Antibody Fv designs against a Paenibacillus spore coat protein

The target is a spore coat protein from Paenibacillus.

Target sequence: MDCDQNGQECGVTPEETKALLEQYLEDETEMLRSYTILAERIHHDNGLKTRLYNFAEGNAKRSKQLQEELEKYE

Starting Fv, numbered sequentially along each chain: VH: QVQLVQSGAEVRKPGASVTVSCKTSGYTFTSHDMVWVRQAPGQGLEWMGVIYVRFDYSYFAQKFKGRVTLTRDTSTSTVFMELSSLRSDDTAIYYCARDLSYEYIPYYPQFIRFWGQGTLVTVSS VL: DIVMTQSPLSLPVTPGEAASISCRSSQSLVKRGGNSVLDWYLQKPGQSPQLLIYLASNRDTGVPHRFSGSGSGTEFTLKISRVEAEDVGVYYCMQSSVVYTFGQGTKVEIK

The two are predicted to dock like this:
């Protein structure tokens, strides 16, 4: 969508939205794996270990929500 | 040490569902994800999906979305794969495997090599 | 979806000969840290697959040194310097990002 053309607001098409959400889902799932793997291997800082697991849990939550949104696009 | 033991062979008719279990031992169940791979007779390996056990979060290959469900029971350290709306081309050996991320850290062992023994699912009329 | 293409699909070899299997991905497999997330598996007749090479070039524990992996990005090669009878089976490359994809497999057999 061309911004400023005919005074219309900038936006994304449904196809562009789907593609971006698919990319974000992959990004979230990749970070979930990264945080989990690092947390499992930390034995010297229990605070950081816990924080990384919390980051991974956030990734999992957002990944589930993105999957739900993507189902709307079939 | 690490073991993945799958449930026994199954026979189903088209349209039915099947569940294959994968019982784990020798490691902390919630510390690793688990993938499912199948192989039709005379054909190659096909990735079906993954469950991130700690978070009960699953991600599936597009081909299997809507027909496959992965669940886990932390009390028995077991993952379950259910495939629904079975067709004759779902006849295959189904494997569970413990997954390890692409983020290798040189001082830690790799664990991708742990596979279950496979479960034959036959779908016939 | 990342497509993995192996060649050849069938590879008859004489024992003691070298063997080379190529694998190409439809997009770069380079991830954070510079590693290519490309693994090689061997499935011997009647067995579950077994990991040979991870991250393009690292041999798994206990894998003989006659197996070597190379490549990065989109093009990868598995080499067996001197094929032995126990090396018979089907070799798969696999990309291991979020969605995993296997190549078609290369059947190695003694001629």
């Amino acid at each position: 969508m061309d911004c400023d053309q005919n005074g219309q607001e900038c936006g994304v098409t449904p196809e562009e939205t789907k593609a971006l959400l698919e990319q974000y889902l992959e990004d979230e799932t990749e970070m979930l794996r990264s945080y989990t793997i690092l947390a499992e291997r930390i034995h010297h800082d229990n605070g950081l270990k816990t924080r990384l697991y919390n980051f991974a849990e956030g990734n999992a939550k957002r990944s589930k929500q993105l999957q739900e949104e993507l189902e709307k696009y079939e | 040490q690490v073991q993945l033991v799958q449930s026994g062979a199954e026979v189903r008719k088209p349209g039915a569902s099947v569940t294959v279990s994968c019982k784990t031992s020798g490691y902390t169940f919630t510390s690793h994800d688990m993938v499912w791979v199948r192989q039709a007779p005379g054909q190659g390996l096909e990735w079906m999906g993954v469950i991130y056990v700690r978070f009960d979060y699953s991600y599936f290959a597009q081909k299997f979305k809507g027909r496959v469900t992965l669940t886990r029971d932390t009390s028995t350290s077991t993952v379950f794969m259910e495939l629904s709306s079975l067709r004759s081309d779902d006849t295959a050996i189904y494997y569970c495997a413990r997954d390890l991320s692409y983020e290798y850290i040189p001082y830690y062992p790799q664990f991708i090599r742990f596979w279950g023994q496979g479960t034959l699912v036959t779908v016939s009329s | 979806d990342i497509v993995m293409t192996q060649s050849p699909l069938s590879l008859p070899v004489t024992p003691g000969e070298a063997a080379s299997i190529s694998c190409r991905s439809s997009q770069s497999l380079v991830k954070r840290g510079g590693n290519s997330v490309l693994d090689w598996y061997l499935q011997k007749p009647g067995q579950s697959p077994q990991l040979l090479i991870y991250l393009a070039s690292n041999r798994d524990t206990g894998v003989p040194h006659r197996f070597s992996g190379s490549g990065s990005g989109t093009e990868f090669t598995l080499k067996i310097s001197r094929v032995e009878a126990e090396d018979v089976g089907v070799y798969y490359c696999m990309q291991s990002s979020v969605v995993y994809t296997f190549g078609q497999g290369t059947k190695v057999e003694i001629k």

All structures and effects on binding are computed, not measured.

1. Heavy-chain p.Tyr57His and p.Ser58Lys (CDR-H2), with p.Ser101Leu and p.Tyr108Gln (CDR-H3), are flagged as probably far looser in predicted binding than the starting design. Heavy-chain Tyr57 originally hydrogen-bonds to target Thr29 and lies against Thr29, Leu32, Ala60, Ser63, Lys64 and Gln67. The smaller histidine may cover this helical surface poorly, but the variant cannot be placed reliably and no change is isolated. The starting design stays.

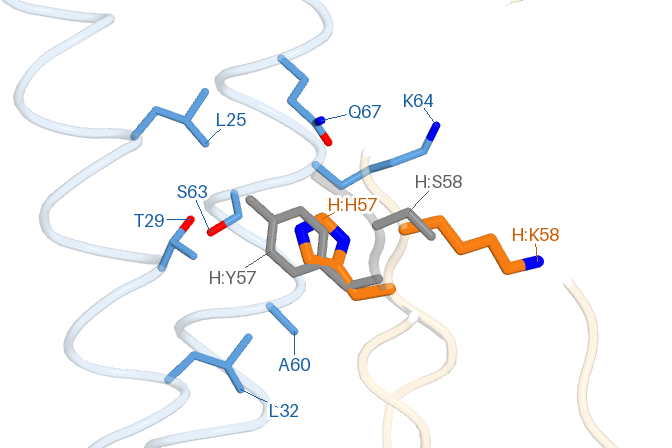
Heavy-chain p.Tyr57His and p.Ser58Lys near target Thr29, Lys64 and Gln67, with old side chains gray, new ones orange and target residues blue. Only one of the repeated predictions is pictured each time, with dashes for its possible hydrogen bonds; a bond that most other predictions lack is treated as absent in the text.

2. Light-chain p.Val98Asn (CDR-L3) is predicted to make binding weaker. The valine rests against target Glu26, Thr29 and Glu30, whereas the asparagine variant's position is uncertain. These polar target residues also have nonpolar carbons, which probably suit valine better than an amide that needs hydrogen-bond partners. Valine is kept.

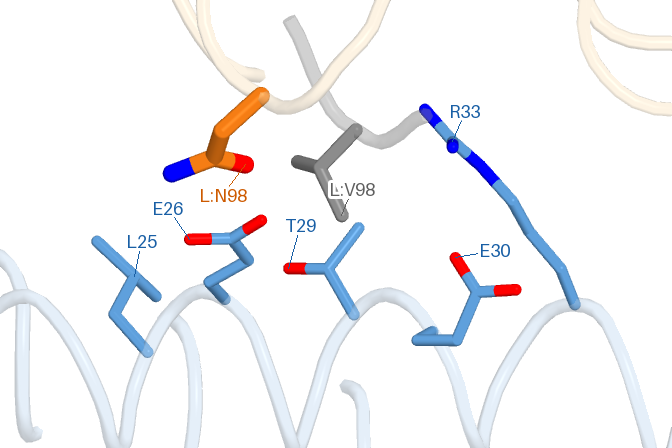
Light-chain p.Val98Asn near target Glu26, Thr29 and Glu30.

3. Heavy-chain p.Phe55Arg, within CDR-H2, strongly disfavors modelled binding. The phenylalanine sits against target Leu32, Ala56, Glu57 and Ala60, with a backbone hydrogen bond to target Lys64. No dependable arrangement emerges with arginine, whose charge is probably costly to bury in this largely nonpolar patch. The change is dropped.

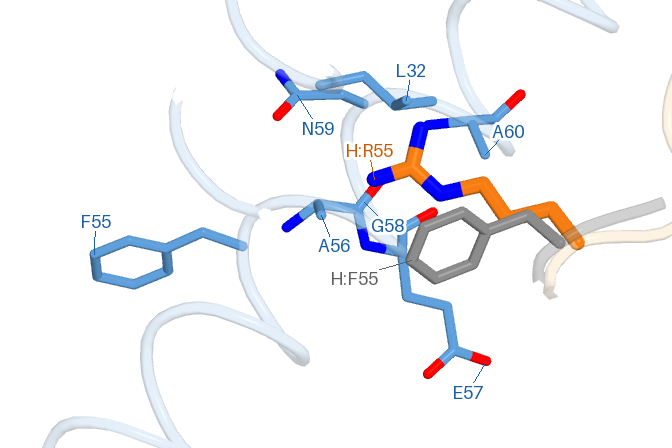
Heavy-chain p.Phe55Arg, overlaid on the earlier pose, near target Leu32, Ala56, Glu57 and Ala60.

4. The model indicates that heavy-chain p.Phe55Tyr strengthens the interface. The ring keeps its packing partners and now also touches and hydrogen-bonds to target Thr36, although the backbone bond to target Lys64 is lost. Tyrosine appears to preserve the aromatic fit while its hydroxyl reaches a polar partner. This becomes the best design so far.

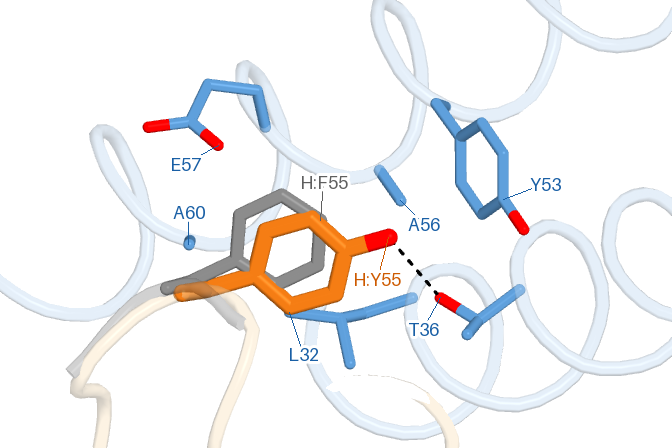
Heavy-chain p.Phe55Tyr near target Leu32, Thr36, Ala56 and Ala60.

5. Heavy-chain p.Tyr55Pro is predicted to bind far more loosely than the best design so far. It removes the ring that meets target Leu32, Ala56 and Ala60, along with the hydroxyl available to target Thr36, and the new contacts are unresolved. Proline may also distort the loop backbone. Tyrosine stays.

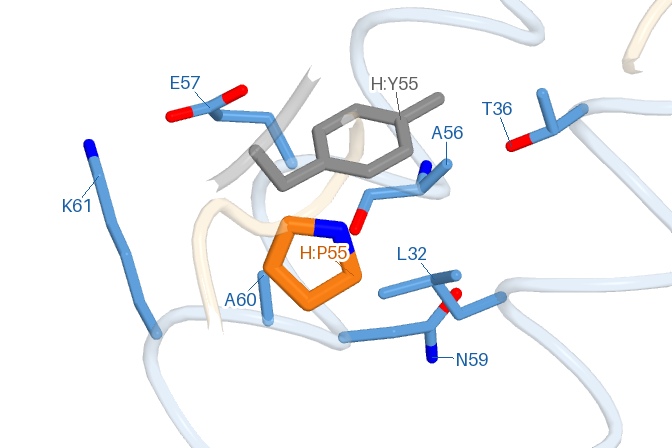
Heavy-chain p.Tyr55Pro, overlaid on the earlier pose, near target Leu32, Thr36 and Ala60.

6. Heavy-chain p.Tyr52Ile (CDR-H2) makes computed binding much weaker. Tyrosine spans target Thr29, Leu32 and Arg33, but isoleucine reaches only Leu32. Heavy-chain Tyr57 and Tyr59 also lose their packing with target Ala60 and Leu25, respectively, while heavy-chain Tyr55 gains a hydrogen bond to the backbone of target Tyr53. A flat ring here probably both covers the helix and helps seat neighboring residues. The change is dropped.

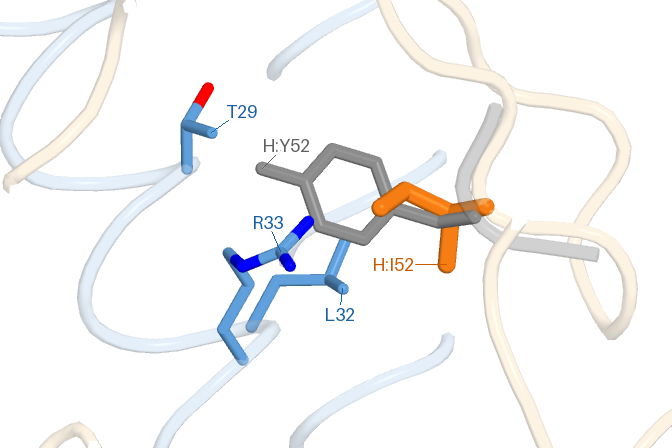
Heavy-chain p.Tyr52Ile near target Thr29, Leu32 and Arg33.

7. Heavy-chain p.Ser31Tyr (CDR-H1), p.Ser58His (CDR-H2), p.Tyr102Asp and p.Tyr108Glu (both CDR-H3) together strongly disfavor predicted binding. Heavy-chain position 102 gives up packing against target Ile37 and only grazes target Arg41, while heavy-chain positions 31 and 58 keep their contacts. Heavy-chain Glu108 gains a hydrogen bond to target Ser34, heavy-chain Ser101 a backbone bond to target Arg41, and heavy-chain Gln110 packing with target Arg33. Lost nonpolar contact and added negative charge near an acidic target may outweigh these gains, but the contacts do not clearly explain the result. The set is discarded.

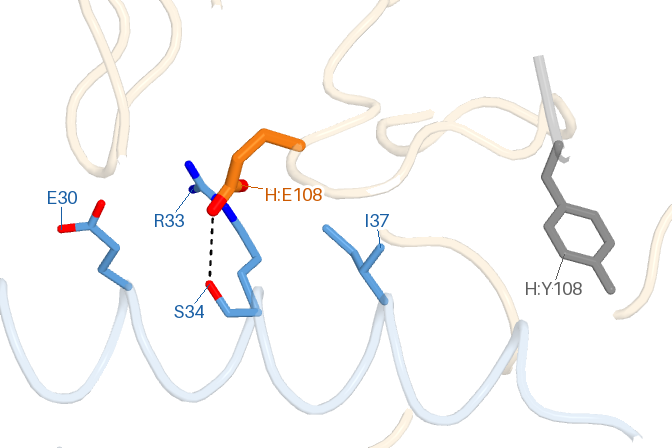
Heavy-chain p.Tyr108Glu, with the old binder overlaid on the new pose, near target Arg33, Ser34 and Ile37.

8. According to the model, heavy-chain p.Tyr57Ser greatly weakens the interface. Tyrosine hydrogen-bonds to target Thr29 and bridges from Thr29 and Leu32 to Ala60, Ser63 and Lys64; the serine variant has no trustworthy placement. A hydroxyl alone seems insufficient without the ring's reach and surface. Tyrosine is retained.

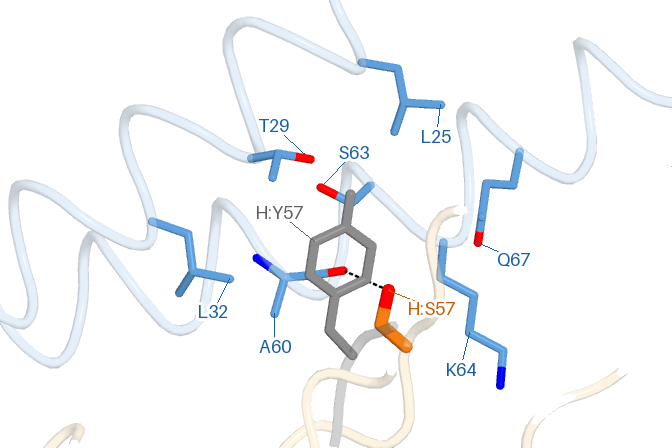
Heavy-chain p.Tyr57Ser near target Thr29, Leu32, Ala60, Ser63 and Lys64.

9. Heavy-chain p.Tyr102Val, p.Glu103Asp and p.Tyr107Pro (CDR-H3), with light-chain p.Val99Lys (CDR-L3), are expected to give tighter binding than the best design so far. Light-chain Lys99 forms a salt bridge with target Glu26, where valine has no lasting contact. Heavy-chain position 102 trades packing with target Ile37 for packing with Glu40 and a backbone hydrogen bond to Arg41. Heavy-chain Asp103 only brushes target Arg41, and heavy-chain Pro107 has no steady partner. Charge pairing and the backbone bond are plausible contributors, though neither is isolated. All four changes carry forward.

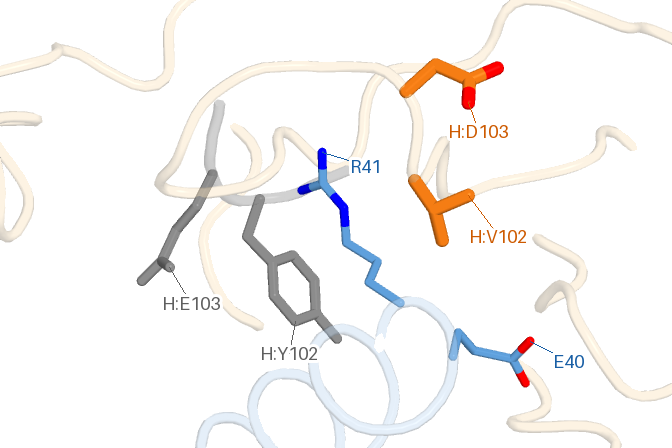
Heavy-chain p.Tyr102Val and p.Glu103Asp, with the old binder overlaid on the new pose, near target Glu40 and Arg41.

10. Heavy-chain p.Ser58Ala (CDR-H2), p.Ile105Gly and p.Pro109Ser (both CDR-H3), with light-chain p.Ser36Asn (CDR-L1), make predicted binding stronger. Heavy-chain Gly105 and the unchanged heavy-chain Ser101 gain backbone hydrogen bonds to target Arg41. Heavy-chain Ala58 keeps the backbone bond to target Gln67, heavy-chain Ser109 skims target Arg33 and Ile37, and light-chain Asn36 makes no lasting contact. Adding glycine and removing proline may let CDR-H3 settle around the arginine, but the gain belongs to the set. All four changes carry forward.

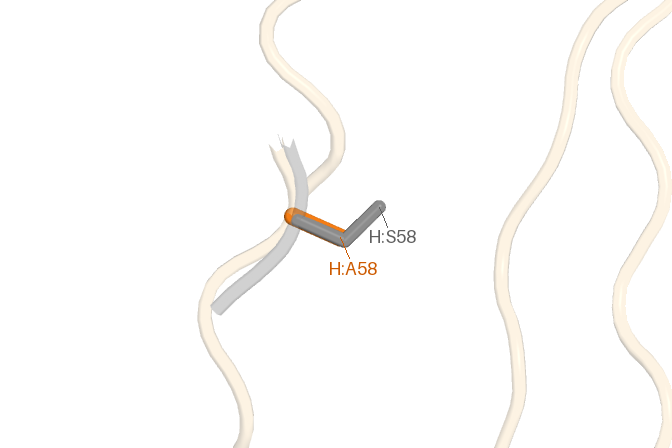
Heavy-chain p.Ser58Ala, with no target residue near enough to be drawn.

11. Heavy-chain p.Tyr52Phe, within CDR-H2, has a roughly neutral influence on modelled binding. Both rings lie against target Thr29, Leu32 and Arg33. Together with design 6, this suggests that the ring matters here and the hydroxyl is dispensable. The best design so far keeps tyrosine.

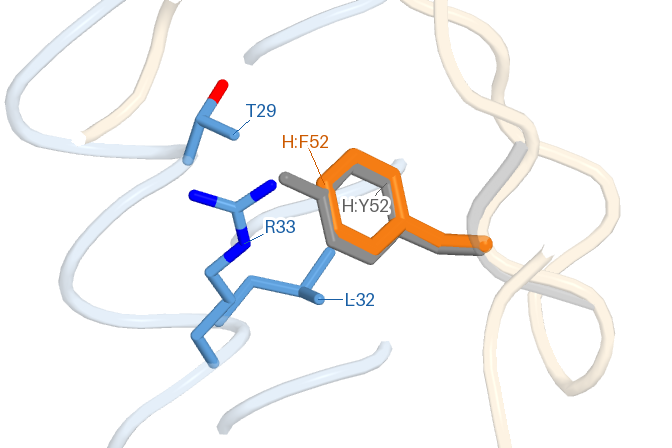
Heavy-chain p.Tyr52Phe near target Thr29, Leu32 and Arg33.

12. The model indicates that heavy-chain p.Tyr55Arg, p.Tyr57Phe and p.Ala58Lys (CDR-H2), with p.Tyr108Arg (CDR-H3), greatly weaken the interface. Beforehand, heavy-chain Tyr55 and Tyr57 hydrogen-bond to target Thr36 and Thr29, respectively, and heavy-chain Tyr108 rests on target Ser34. The variant's contacts are uncertain. Arginine at heavy-chain position 55 is unfavorable alone in design 3 and probably contributes, so the other changes cannot be judged separately. None is kept.

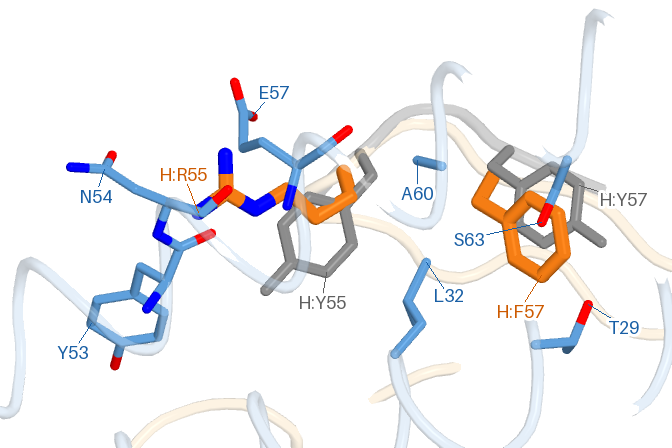
Heavy-chain p.Tyr55Arg and p.Tyr57Phe, overlaid on the earlier pose, near target Thr29, Leu32, Glu57 and Ala60.

13. Heavy-chain p.Tyr52Trp, p.Asp56Pro and p.Tyr57Leu (CDR-H2), with light-chain p.Lys99Phe, are flagged as probably far looser in predicted binding than the best design so far. The set removes the salt bridge to target Glu26, replaces both tyrosines beside target Thr29, and puts proline where the backbone bonds to target Lys64. Any of these could matter, and no reliable complex is obtained. The set is discarded.

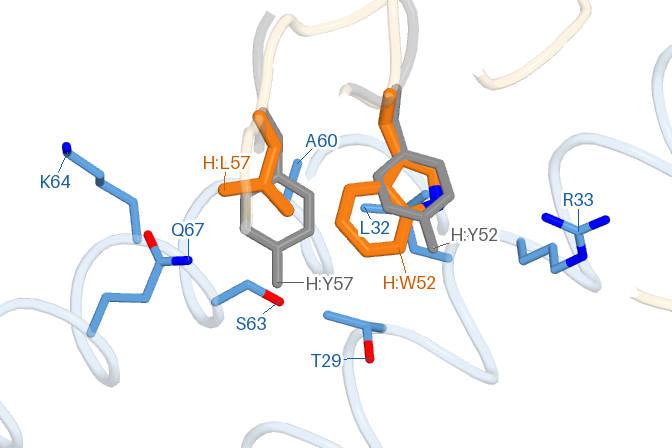
Heavy-chain p.Tyr57Leu and p.Tyr52Trp near target Thr29, Leu32, Arg33 and Lys64.

14. Heavy-chain p.Arg54Ile, p.Tyr55Arg (both CDR-H2) and p.Pro107Asn (CDR-H3), with light-chain p.Ser97Trp (CDR-L3), make computed binding much weaker. Heavy-chain Arg54 forms a salt bridge with target Glu40 and a hydrogen bond to target Tyr53, which an isoleucine side chain cannot supply. The ring at heavy-chain position 55 is again lost, and tryptophan may crowd the site where light-chain Ser97 makes a backbone bond to target Arg33. The variant's placement is unresolved, and no change is kept.

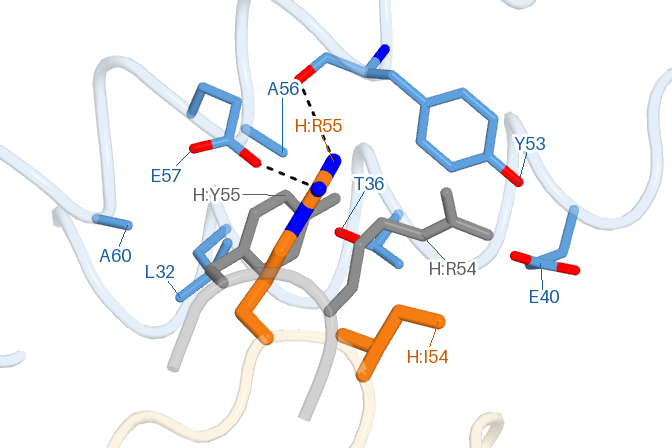
Heavy-chain p.Tyr55Arg and p.Arg54Ile near target Thr36, Glu40 and Tyr53.

15. Heavy-chain p.Tyr52Asp, p.Tyr55Val and p.Tyr57Asn within CDR-H2, with p.Ser101Phe within CDR-H3, strongly disfavor predicted binding. Smaller side chains replace the rings surrounding target Leu32, and a bulky one enters where the backbone bonds to target Arg41. The complex cannot be modelled with confidence, but losing the aromatic cluster is a likely cause, consistent with designs 5, 6 and 8. The set is dropped.

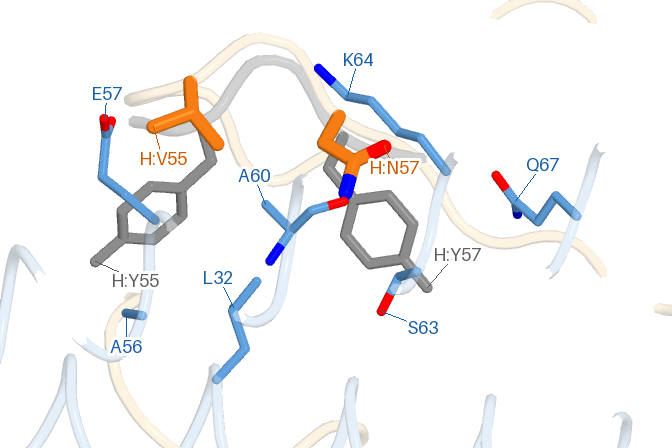
Heavy-chain p.Tyr55Val and p.Tyr57Asn, overlaid on the earlier pose, near target Leu32, Ala60 and Lys64.

16. In the model, heavy-chain p.Val102Glu, p.Pro106Met and p.Gln110Trp (CDR-H3), with light-chain p.Ser97Glu, greatly weaken the interface. Light-chain Glu97 keeps the backbone bond to target Arg33 but brings a like charge close to target Glu30. Heavy-chain Trp110 lies against target Arg33 without glutamine's hydrogen bond, heavy-chain position 102 shifts its packing from target Glu40 to Ile37, and heavy-chain Met106 makes only glancing contact. Heavy-chain Ser31, Arg54 and Ser101 lose hydrogen bonds to target Glu40, Tyr53 and Arg41, respectively. Repulsion and a disturbed polar network may both contribute. None of the changes is kept.

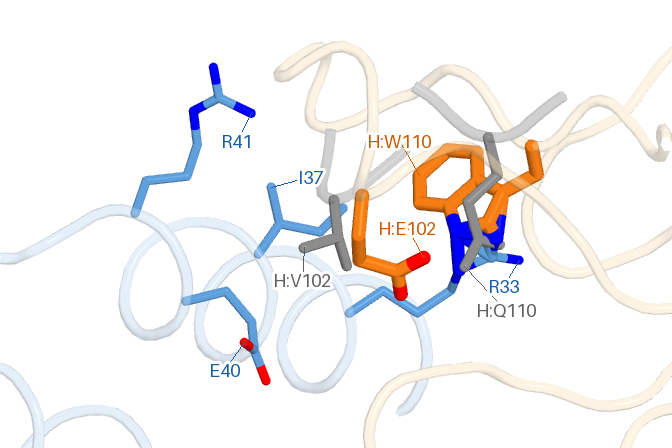
Heavy-chain p.Val102Glu and p.Gln110Trp near target Arg33, Ile37, Glu40 and Arg41.

Design 10, which includes the changes of designs 4 and 9, is the best overall. It is predicted to bind far better than the start, with a confidently modelled interface.

Final sequence: VH: QVQLVQSGAEVRKPGASVTVSCKTSGYTFTSHDMVWVRQAPGQGLEWMGVIYVRYDYAYFAQKFKGRVTLTRDTSTSTVFMELSSLRSDDTAIYYCARDLSVDYGPPYSQFIRFWGQGTLVTVSS VL: DIVMTQSPLSLPVTPGEAASISCRSSQSLVKRGGNNVLDWYLQKPGQSPQLLIYLASNRDTGVPHRFSGSGSGTEFTLKISRVEAEDVGVYYCMQSSVKYTFGQGTKVEIK

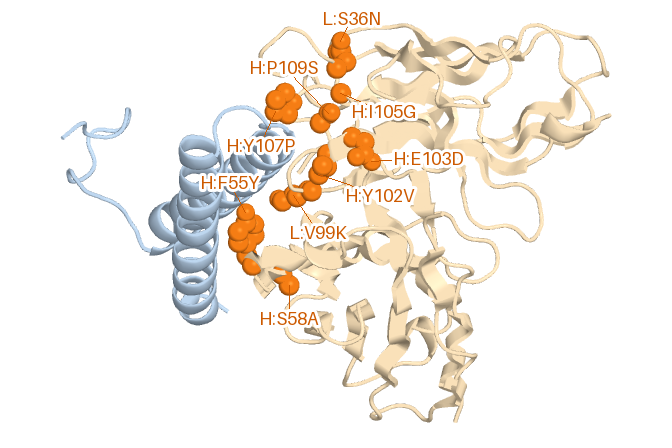
The final complex, with the target pale blue, the binder pale orange and side chains that differ from the start as orange spheres.

The predictions favor an aromatic CDR-H2 cluster around target Leu32: tyrosine or phenylalanine at heavy-chain position 52, and tyrosines at 55 and 57 that hydrogen-bond to target Thr36 and Thr29. They also favor nonpolar valine over asparagine at light-chain position 98. On the less direct evidence of combined changes, they favor heavy-chain Arg54 and light-chain Lys99 opposite target Glu40 and Glu26, heavy-chain Gln110 bonding to target Arg33, and compact heavy-chain Ser101, Val102 and Gly105 making backbone bonds to target Arg41. They disfavor replacing the cluster's rings with small, aliphatic or charged side chains, and probably also placing an acidic residue beside target Glu30.